User: Most of the binding site on this target is small alanines, so its one histidine stands out. The target is a putative pterin-4-alpha-carbinolamine dehydratase from Pseudomonadota, and the starting binder is a nanobody.
Target sequence: MLELLSTDARAALAASGWAPTAGRDAIRKRYQFADFNAAFSFMTRVALKAELMNHHPEWSNSWNVVDITLSTHDANGLTSHDETLAHFIDKAARIAN
Starting binder sequence: QVQLVESGGGVVQAGGSLRLSCAASGSTDNLDYMAWYRQAPGNVRRLVAAINVDDGQPNYEDSVRGRFTISRDNAENTVSLQMNSLKPEDTAIYYCNVHRWNDVLLRYKLSWGQGTQVTVSS

In silico complex, binder last:
Amino acid sequence: MLELLSTDARAALAASGWAPTAGRDAIRKRYQFADFNAAFSFMTRVALKAELMNHHPEWSNSWNVVDITLSTHDANGLTSHDETLAHFIDKAARIAN
Amino acid sequence: QVQLVESGGGVVQAGGSLRLSCAASGSTDNLDYMAWYRQAPGNVRRLVAAINVDDGQPNYEDSVRGRFTISRDNAENTVSLQMNSLKPEDTAIYYCNVHRWNDVLLRYKLSWGQGTQVTVSS
């Protein structure tokens, strides 16, 4: 069973713009792109990484906006999988913009 | 290893201003973010403001948005926090922080300053 994230890891995620959610131990971030093509490209890159990690986001897309929530259901909270995927998502977003 | 030195704390009347500064030295080449956190007595340390080292984009905790401004001097690896319209609830120890992603360990690595006290009297 994976350990829940440390306070330091949570501090780093907060500084990167990931906000804690209400009601459960999860983090959320909203991304906005120039258009749908950029948003979908971003999501495609994230989807491939998520499948490689066997760790998938909860997300939605509307036009050029992507909302992403991360948590580890088996751990009922944030784990290193969430930390790693969050980092990848931020890098992918920078490339797509 | 990164070493951080904060300055600029003190006592100020409500409605006043202070400017905090933090100088980073050591292995500063690959930082991702520079940030300020604060901790009031009996509370957890929480983010106040952060700035992305690569693109300069800031983010702020909601209660300070519009009152505080984070900025970075690229040449000196110094991050500053301009605090205006201070309120008694802003009273806390303010900590400078930097972090980067470690590709080998697959985790964020952080360094913290010693902290500087800000006291806002009513």
What holds the two together, and how do we know?

Advisor: Everything here is computed, not measured: models generated the interfaces, and scoring them gave the predicted effects on binding. In the starting model, the binder's Trp101, in CDR3, covers the target's His87, Glu83 and Thr84. Nearby, CDR3 residues Leu110, Tyr108 and His99 lie against target Ala12, and Leu110 also reaches Asp8. Tyr33 in CDR1 and Ala50 and Asn59 in CDR2 meet target Ala15. Framework residues Tyr37, Leu47 and Trp112 complete the contact.

User: Take Tyr33 in CDR1 first. What about the substitution Tyr33Gln?

Advisor: Tyr33 rests against the target's Ala15 and Ser16. This candidate is level with the parent sequence in the prediction, so the parent stays. Gln33 still touches Ala15 and hydrogen-bonds to Ser16 and to the backbone of Ala15 and Ser16. Those polar contacts may make up for the lost aromatic ring.

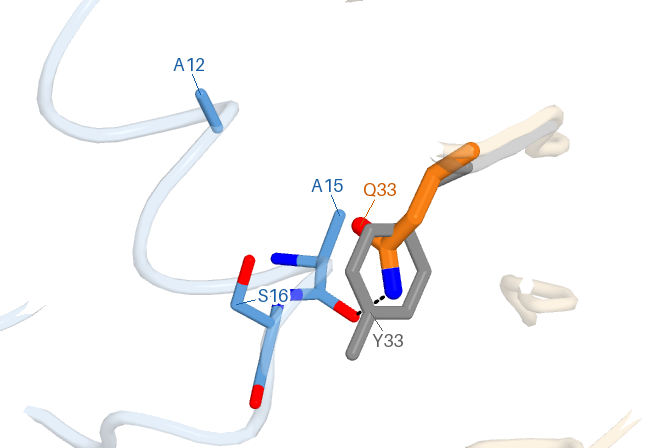
Tyr33Gln beside target Ala12, Ala15 and Ser16, with the old side chain in gray, the new one in orange and the target in blue. Each close-up shows one of several predicted models, with close polar atoms joined by dashes; a bond that most other predictions lack is treated as absent in the text.

User: And Asn59Glu, in CDR2?

Advisor: Asn59 hydrogen-bonds to the backbone of target Ala15. With glutamate there, the candidate is predicted to bind worse, and the parent sequence is kept. Glu59 only grazes Ala15, and the hydrogen bond is gone. Losing it is the likely reason.

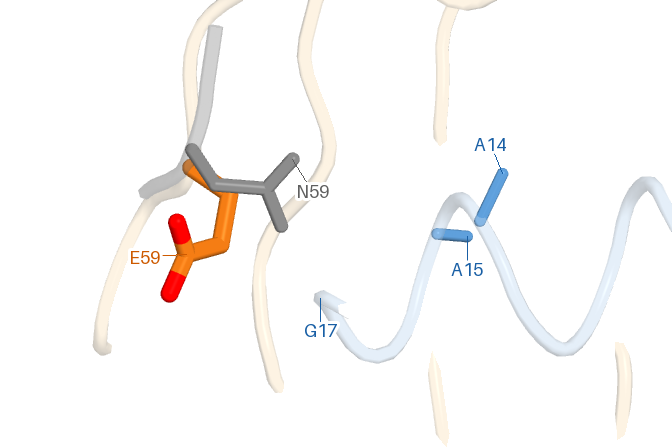
Asn59Glu near target Ala14, Ala15 and Gly17.

User: The next candidate has three substitutions: Tyr33Arg and Ala35Thr in CDR1, and Leu106Val in CDR3.

Advisor: Tyr33 covers target Ala15 and Ser16, while Ala35 has only slight contact with Ala15, and Leu106 with Glu83 and Thr84. Predicted affinity falls, so none of the three is carried forward. The new contacts look respectable: Arg33 hydrogen-bonds to Ser16 and to the backbone of Ala15, Thr35 sits on Ala15, and Val106 sits on Thr84. However, Leu47 loses Ala14, and Arg33 comes near the target's Lys29. Repulsion between those two positive charges may contribute, though the three changes can't be separated.

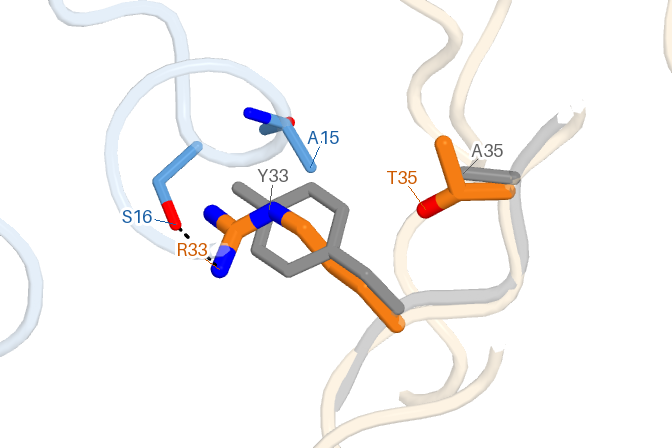
Tyr33Arg and Ala35Thr beside target Ala15 and Ser16.

User: What if CDR3 changes in three places, with Trp101Tyr, Leu106Lys and Leu110Ala?

Advisor: Trp101 spans Glu83, Thr84 and His87 on the target, Leu110 fits against Asp8 and Ala12, and Leu106 makes only light contact. This is a much poorer predicted binder than the parent sequence, which stays. Tyr101 keeps His87 and hydrogen-bonds to Thr84, and Tyr108 gains a hydrogen bond to His87. Against that, Ala110 hardly reaches Asp8, and Tyr108 lets go of Leu13. Lost nonpolar contact probably outweighs the new hydrogen bonds, but the fall can't be assigned to one substitution.

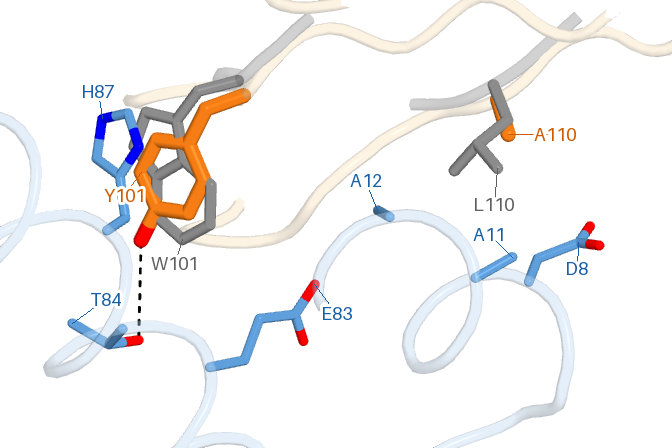
Trp101Tyr and Leu110Ala among target Asp8, Ala11, Ala12, Glu83, Thr84 and His87.

User: Pro58Thr is in CDR2. Does Pro58 touch the target at all?

Advisor: Not steadily. Even so, the candidate is predicted to bind better, and Pro58Thr joins the parent sequence. Thr58 has no steady target contact either, so the contacts don't explain the gain.

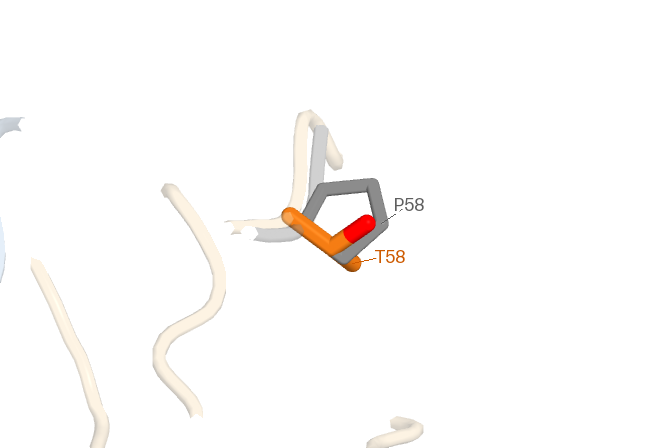
Pro58Thr, with no target residue close enough to be drawn.

User: Back to CDR3, with Trp101Leu alone.

Advisor: Trp101 still covers target Glu83, Thr84 and His87. Replacing it with leucine is predicted to impair binding severely, so the tryptophan stays. The model can't place this variant reliably, which means its new contacts can't be read. Leucine is smaller and has no aromatic ring, so it probably can't replace tryptophan's broad surface.

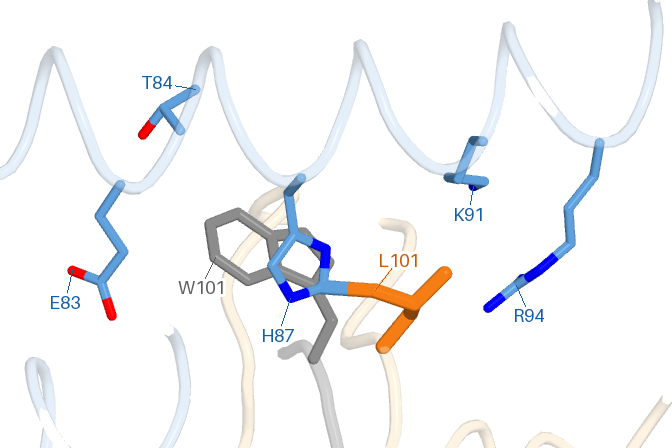
Trp101Leu near target Glu83, Thr84, His87, Lys91 and Arg94.

User: Next, Tyr33Arg and Leu106Val again, this time with Ala50Pro in CDR2.

Advisor: Tyr33 lies on target Ala15 and Ser16, Ala50 on Ala15, and Leu106 lightly on Thr84. The candidate comes out behind in the prediction, and the parent sequence is unchanged. Arg33 keeps both neighbors and hydrogen-bonds to Ser16, Pro50 still meets Ala15, and Val106 settles on Thr84. What disappears is Asn59's hydrogen bond to the backbone of Ala15. That loss may account for some of the drop, though no single substitution can be blamed.

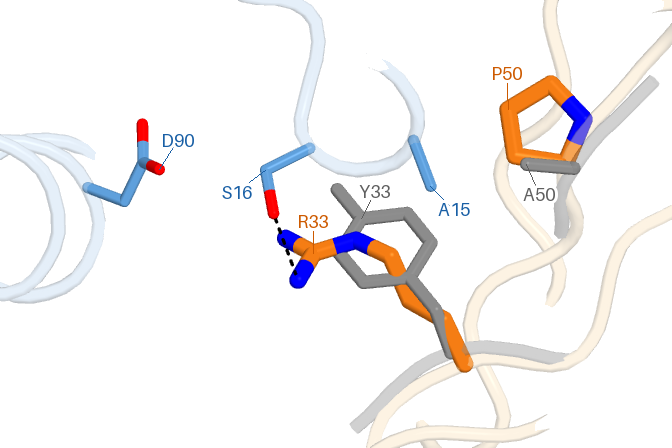
Tyr33Arg and Ala50Pro beside target Ala15, Ser16 and Asp90.

User: How about Asp54Gly in CDR2, with Arg107His and Leu110Asn in CDR3?

Advisor: In the parent sequence, Asp54 forms a salt bridge with the target's Arg94, Leu110 contacts Asp8 and Ala12, and Arg107 brushes Glu83. Predicted affinity falls steeply, and all three substitutions are dropped. Gly54 has no steady contact, His107 still only brushes Glu83, and Asn110 hydrogen-bonds to the backbone of Asp8 but leaves Ala12. A lost charge pair and a polar group in place of a nonpolar one could both hurt, and this candidate can't say which matters more.

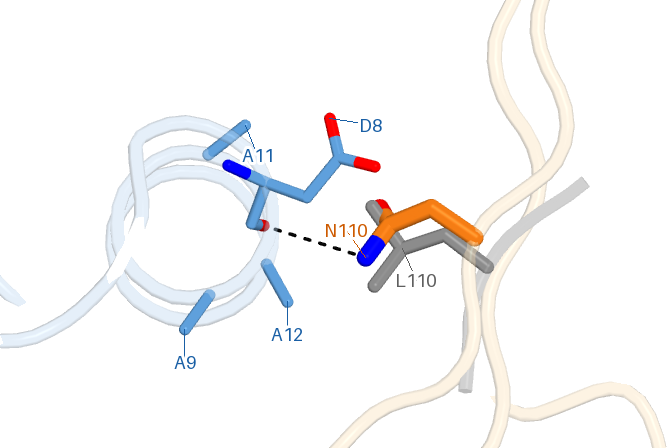
Leu110Asn near target Asp8, Ala9, Ala11 and Ala12.

User: Then three phenylalanines together: Tyr33Phe, Trp101Phe and Leu110Phe.

Advisor: They replace Tyr33 on target Ala15 and Ser16, Trp101 on Glu83, Thr84 and His87, and Leu110 on Asp8 and Ala12. The trio is predicted to bind far worse, so the parent sequence stands. With no dependable placement for the variant, its contacts can't be read. Phenylalanine is smaller than tryptophan and bulkier than leucine, so a poor fit at either CDR3 position is plausible, but the cause can't be narrowed to one change.

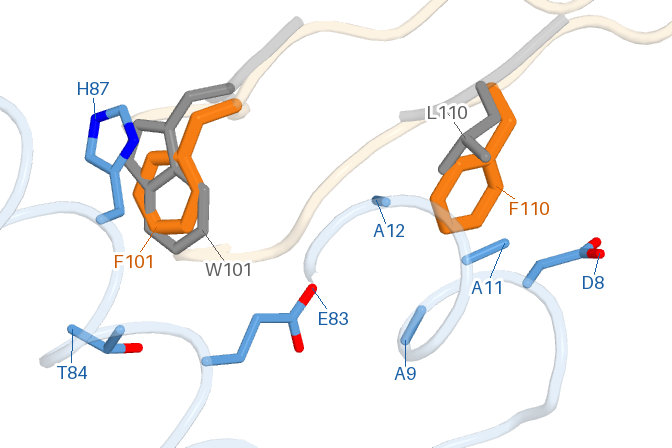
Trp101Phe and Leu110Phe among target Asp8, Ala9, Ala11, Ala12, Glu83, Thr84 and His87.

User: His99Asn is a single substitution in CDR3. What does His99 do?

Advisor: It sits against target Ala12. The asparagine version is a better predicted binder, and His99Asn is carried forward alongside Pro58Thr. Asn99 touches the same alanine, so the listed contacts give no reason for the improvement.

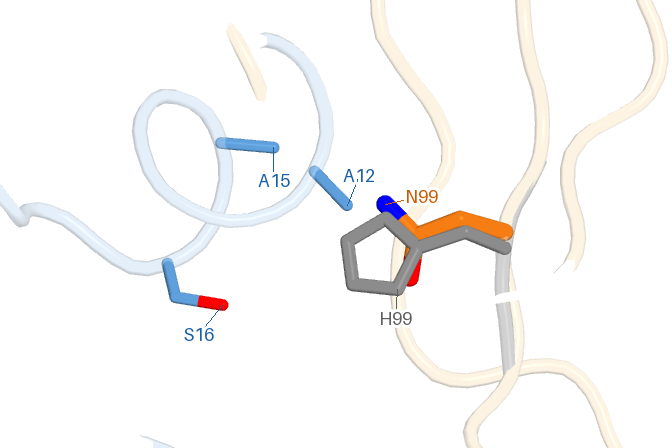
His99Asn near target Ala12, Ala15 and Ser16.

User: Now Ala50Asp, in CDR2.

Advisor: Ala50 is a small residue lying against target Ala15. Aspartate here is predicted to impair binding badly, so alanine stays. The variant has no reliable modelled placement. A likely reason is that a charged, larger side chain suits this small nonpolar spot poorly.

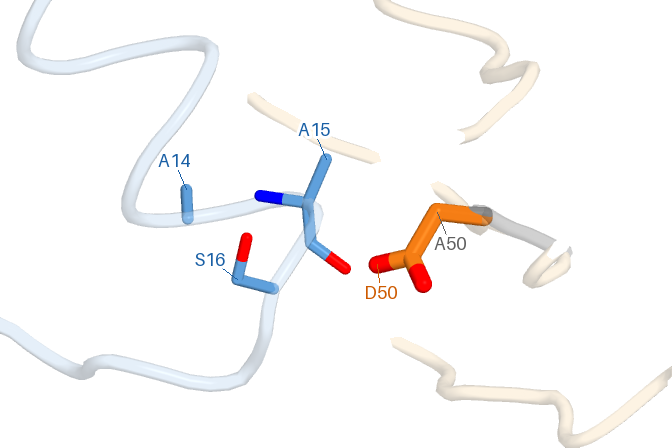
Ala50Asp, laid onto the earlier design's pose, near target Ala14, Ala15 and Ser16.

User: And Leu106Asn, by itself?

Advisor: Leu106, in CDR3, has a slight contact with target Thr84. The candidate is predicted to bind about as well as the parent sequence, which is kept. Asn106 makes only light contact with Glu83 and Thr84. With so little touching before or after, a neutral result is unsurprising.

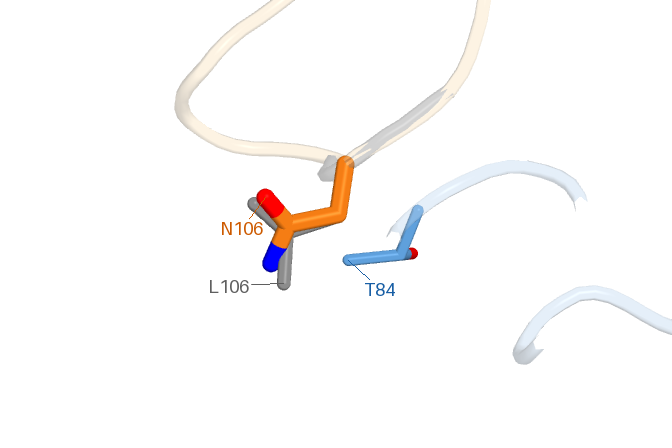
Leu106Asn beside target Thr84.

User: What does Leu110Ala do when nothing else changes?

Advisor: Leu110 contacts target Asp8 and Ala12 from CDR3. Trimming it to alanine makes a far poorer predicted binder, so leucine remains. Ala110 scarcely reaches Asp8 and no longer covers Ala12, and Tyr108 loses Leu13. The shorter side chain probably leaves nonpolar contact unfilled. Because this is a single change, the large predicted loss belongs to it alone.

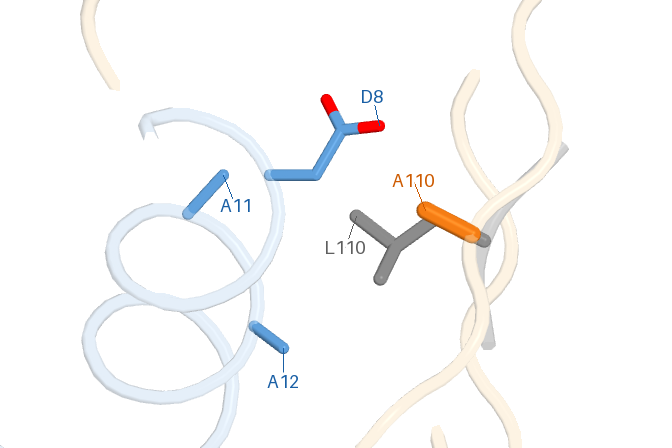
Leu110Ala near target Asp8, Ala11 and Ala12.

User: Another triple: Asp32Glu in CDR1, with Asn52His and Gln57Glu in CDR2.

Advisor: Asp32 and Gln57 have no steady contact with the target, and Asn52 only skims Arg94. Together the three are predicted to improve binding, and all of them enter the parent sequence. Glu32 now hydrogen-bonds to His87, His52 lies against Arg94 and hydrogen-bonds to it, and Glu57 forms a salt bridge with Arg94. Asn99 gives up its contact with Ala12. Pairing a negative side chain with the positive Arg94 is a sensible explanation, but the gain belongs to the set.

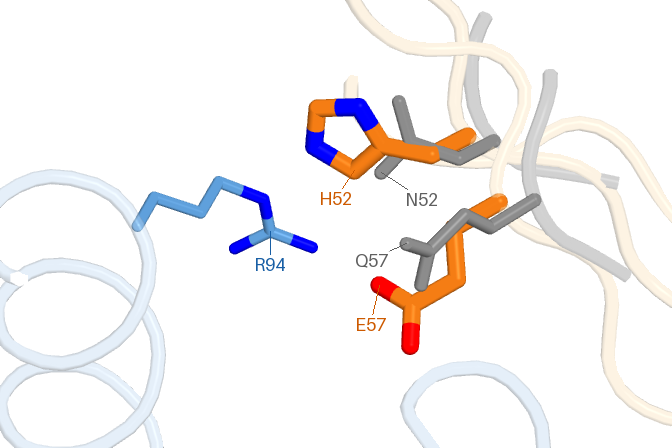
Asn52His and Gln57Glu around target Arg94.

User: With that parent sequence, what does Tyr33Met do?

Advisor: Tyr33 now hydrogen-bonds to target Arg94 as well as resting on Ala15 and Ser16. Even so, the methionine candidate ties with the parent sequence in the prediction, and tyrosine is retained. Met33 keeps only Ala15, while the backbone of Leu106 gains a hydrogen bond to Thr84. That new bond may offset part of what is lost.

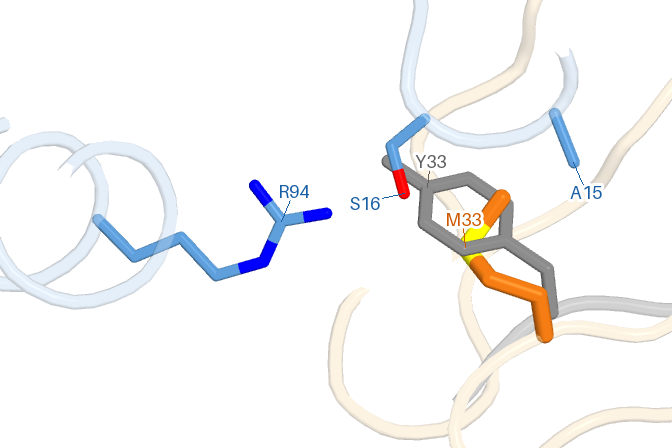
Tyr33Met near target Ala15, Ser16 and Arg94.

User: Could a large aromatic work in CDR2, as in Ala50Tyr?

Advisor: Ala50 occupies a tight spot against target Ala15. Predicted affinity drops dramatically with tyrosine, and the substitution is rejected. Tyr50 moves onto Gly17, and new hydrogen bonds appear from Tyr33 to the backbone of Ser16, from Asn99 to the backbone of Ala12, and from Trp101 to His87. Meanwhile Tyr37 loses its contact with Ala11, and Leu47 loses Ala14 and Ala15. Tyrosine's bulk probably disturbs the close fit around it.

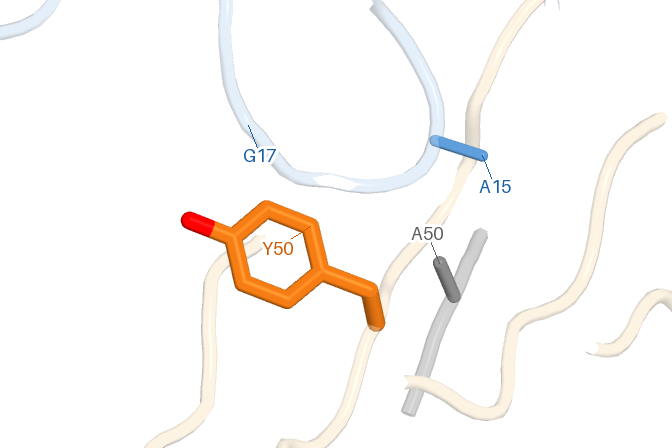
Ala50Tyr beside target Ala15 and Gly17.

User: Next, Ala50Ser and Asn59Gly in CDR2, with Tyr108Arg in CDR3.

Advisor: Ala50 touches target Ala15. Asn59 hydrogen-bonds to the backbone of Ala15 and leans on Gly17. Tyr108 covers Ala12, Leu13, Glu83 and His87, and its backbone hydrogen-bonds to Glu83. The candidate comes out far behind in the prediction, and the parent sequence holds. Ser50 keeps Ala15 and adds a hydrogen bond to its backbone, but Gly59 has no steady contact. Arg108 keeps Ala12 and the backbone bond to Glu83 and hydrogen-bonds to His87, yet gives up the rest, and Glu32 loses His87. The lost contacts at 59 and 108 are the likelier causes, though they can't be told apart.

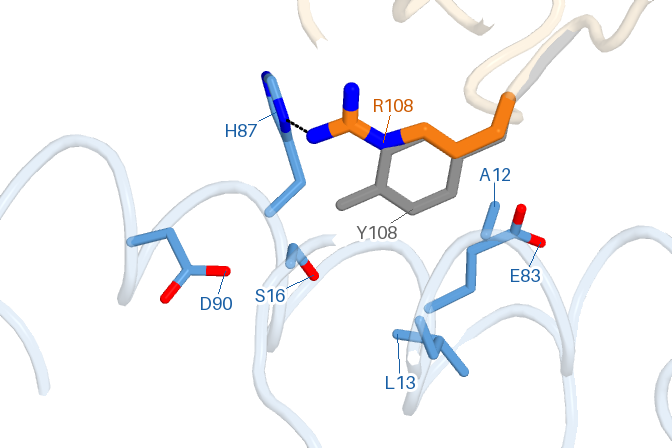
Tyr108Arg among target Ala12, Leu13, Ser16, Glu83, His87 and Asp90.

User: That was the last candidate. Which design finishes on top?

Advisor: The parent sequence as it now stands, with Asp32Glu, Asn52His, Gln57Glu, Pro58Thr and His99Asn. It is predicted to bind far better than the starting design, and its modelled interface is confident. Whether it binds in reality is unknown.
Final binder sequence: QVQLVESGGGVVQAGGSLRLSCAASGSTDNLEYMAWYRQAPGNVRRLVAAIHVDDGETNYEDSVRGRFTISRDNAENTVSLQMNSLKPEDTAIYYCNVNRWNDVLLRYKLSWGQGTQVTVSS

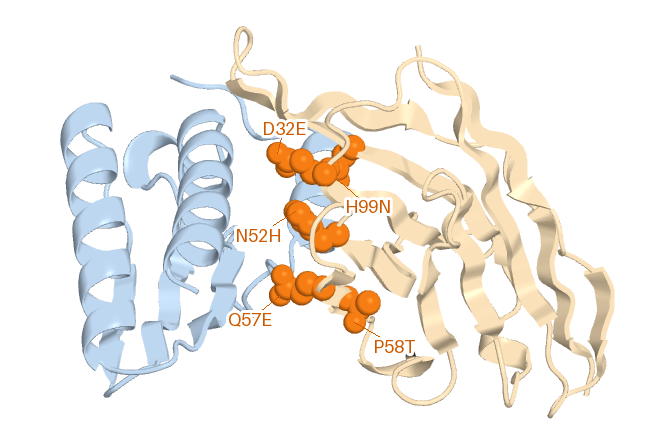
The whole final complex, with the target in pale blue, the binder in pale orange and the side chains that differ from the start as orange spheres.

User: So what does this target want from a binder?

Advisor: The predictions favor a broad aromatic at 101, over the target's Glu83, Thr84 and His87. Tryptophan is the best residue tried: leucine alone fails badly, and tyrosine and phenylalanine appear only in failing combinations. At 110 they favor leucine, a mid-sized nonpolar side chain against Asp8 and Ala12. Alanine alone is far worse there, while asparagine and phenylalanine sit in combinations that also fall.

Position 50 faces Ala15 and calls for something small: aspartate and tyrosine are both strongly disfavored, and proline and serine are untested alone. Position 59 should keep asparagine's hydrogen bond to the backbone of Ala15. Tyr108 looks worth keeping, though arginine was tried there only in company.

Around Arg94, negative side chains appear to help, with Glu57 and Asp55 both forming salt bridges in the final model, but the evidence comes from combined changes. Position 33 is forgiving: glutamine and methionine match tyrosine, whereas arginine appears only in weaker combinations. Position 106 accepts asparagine. Thr58 and Asn99 are favored for reasons the contacts don't show.

Above all, avoid shrinking Trp101 or Leu110, and avoid putting bulk or charge at position 50.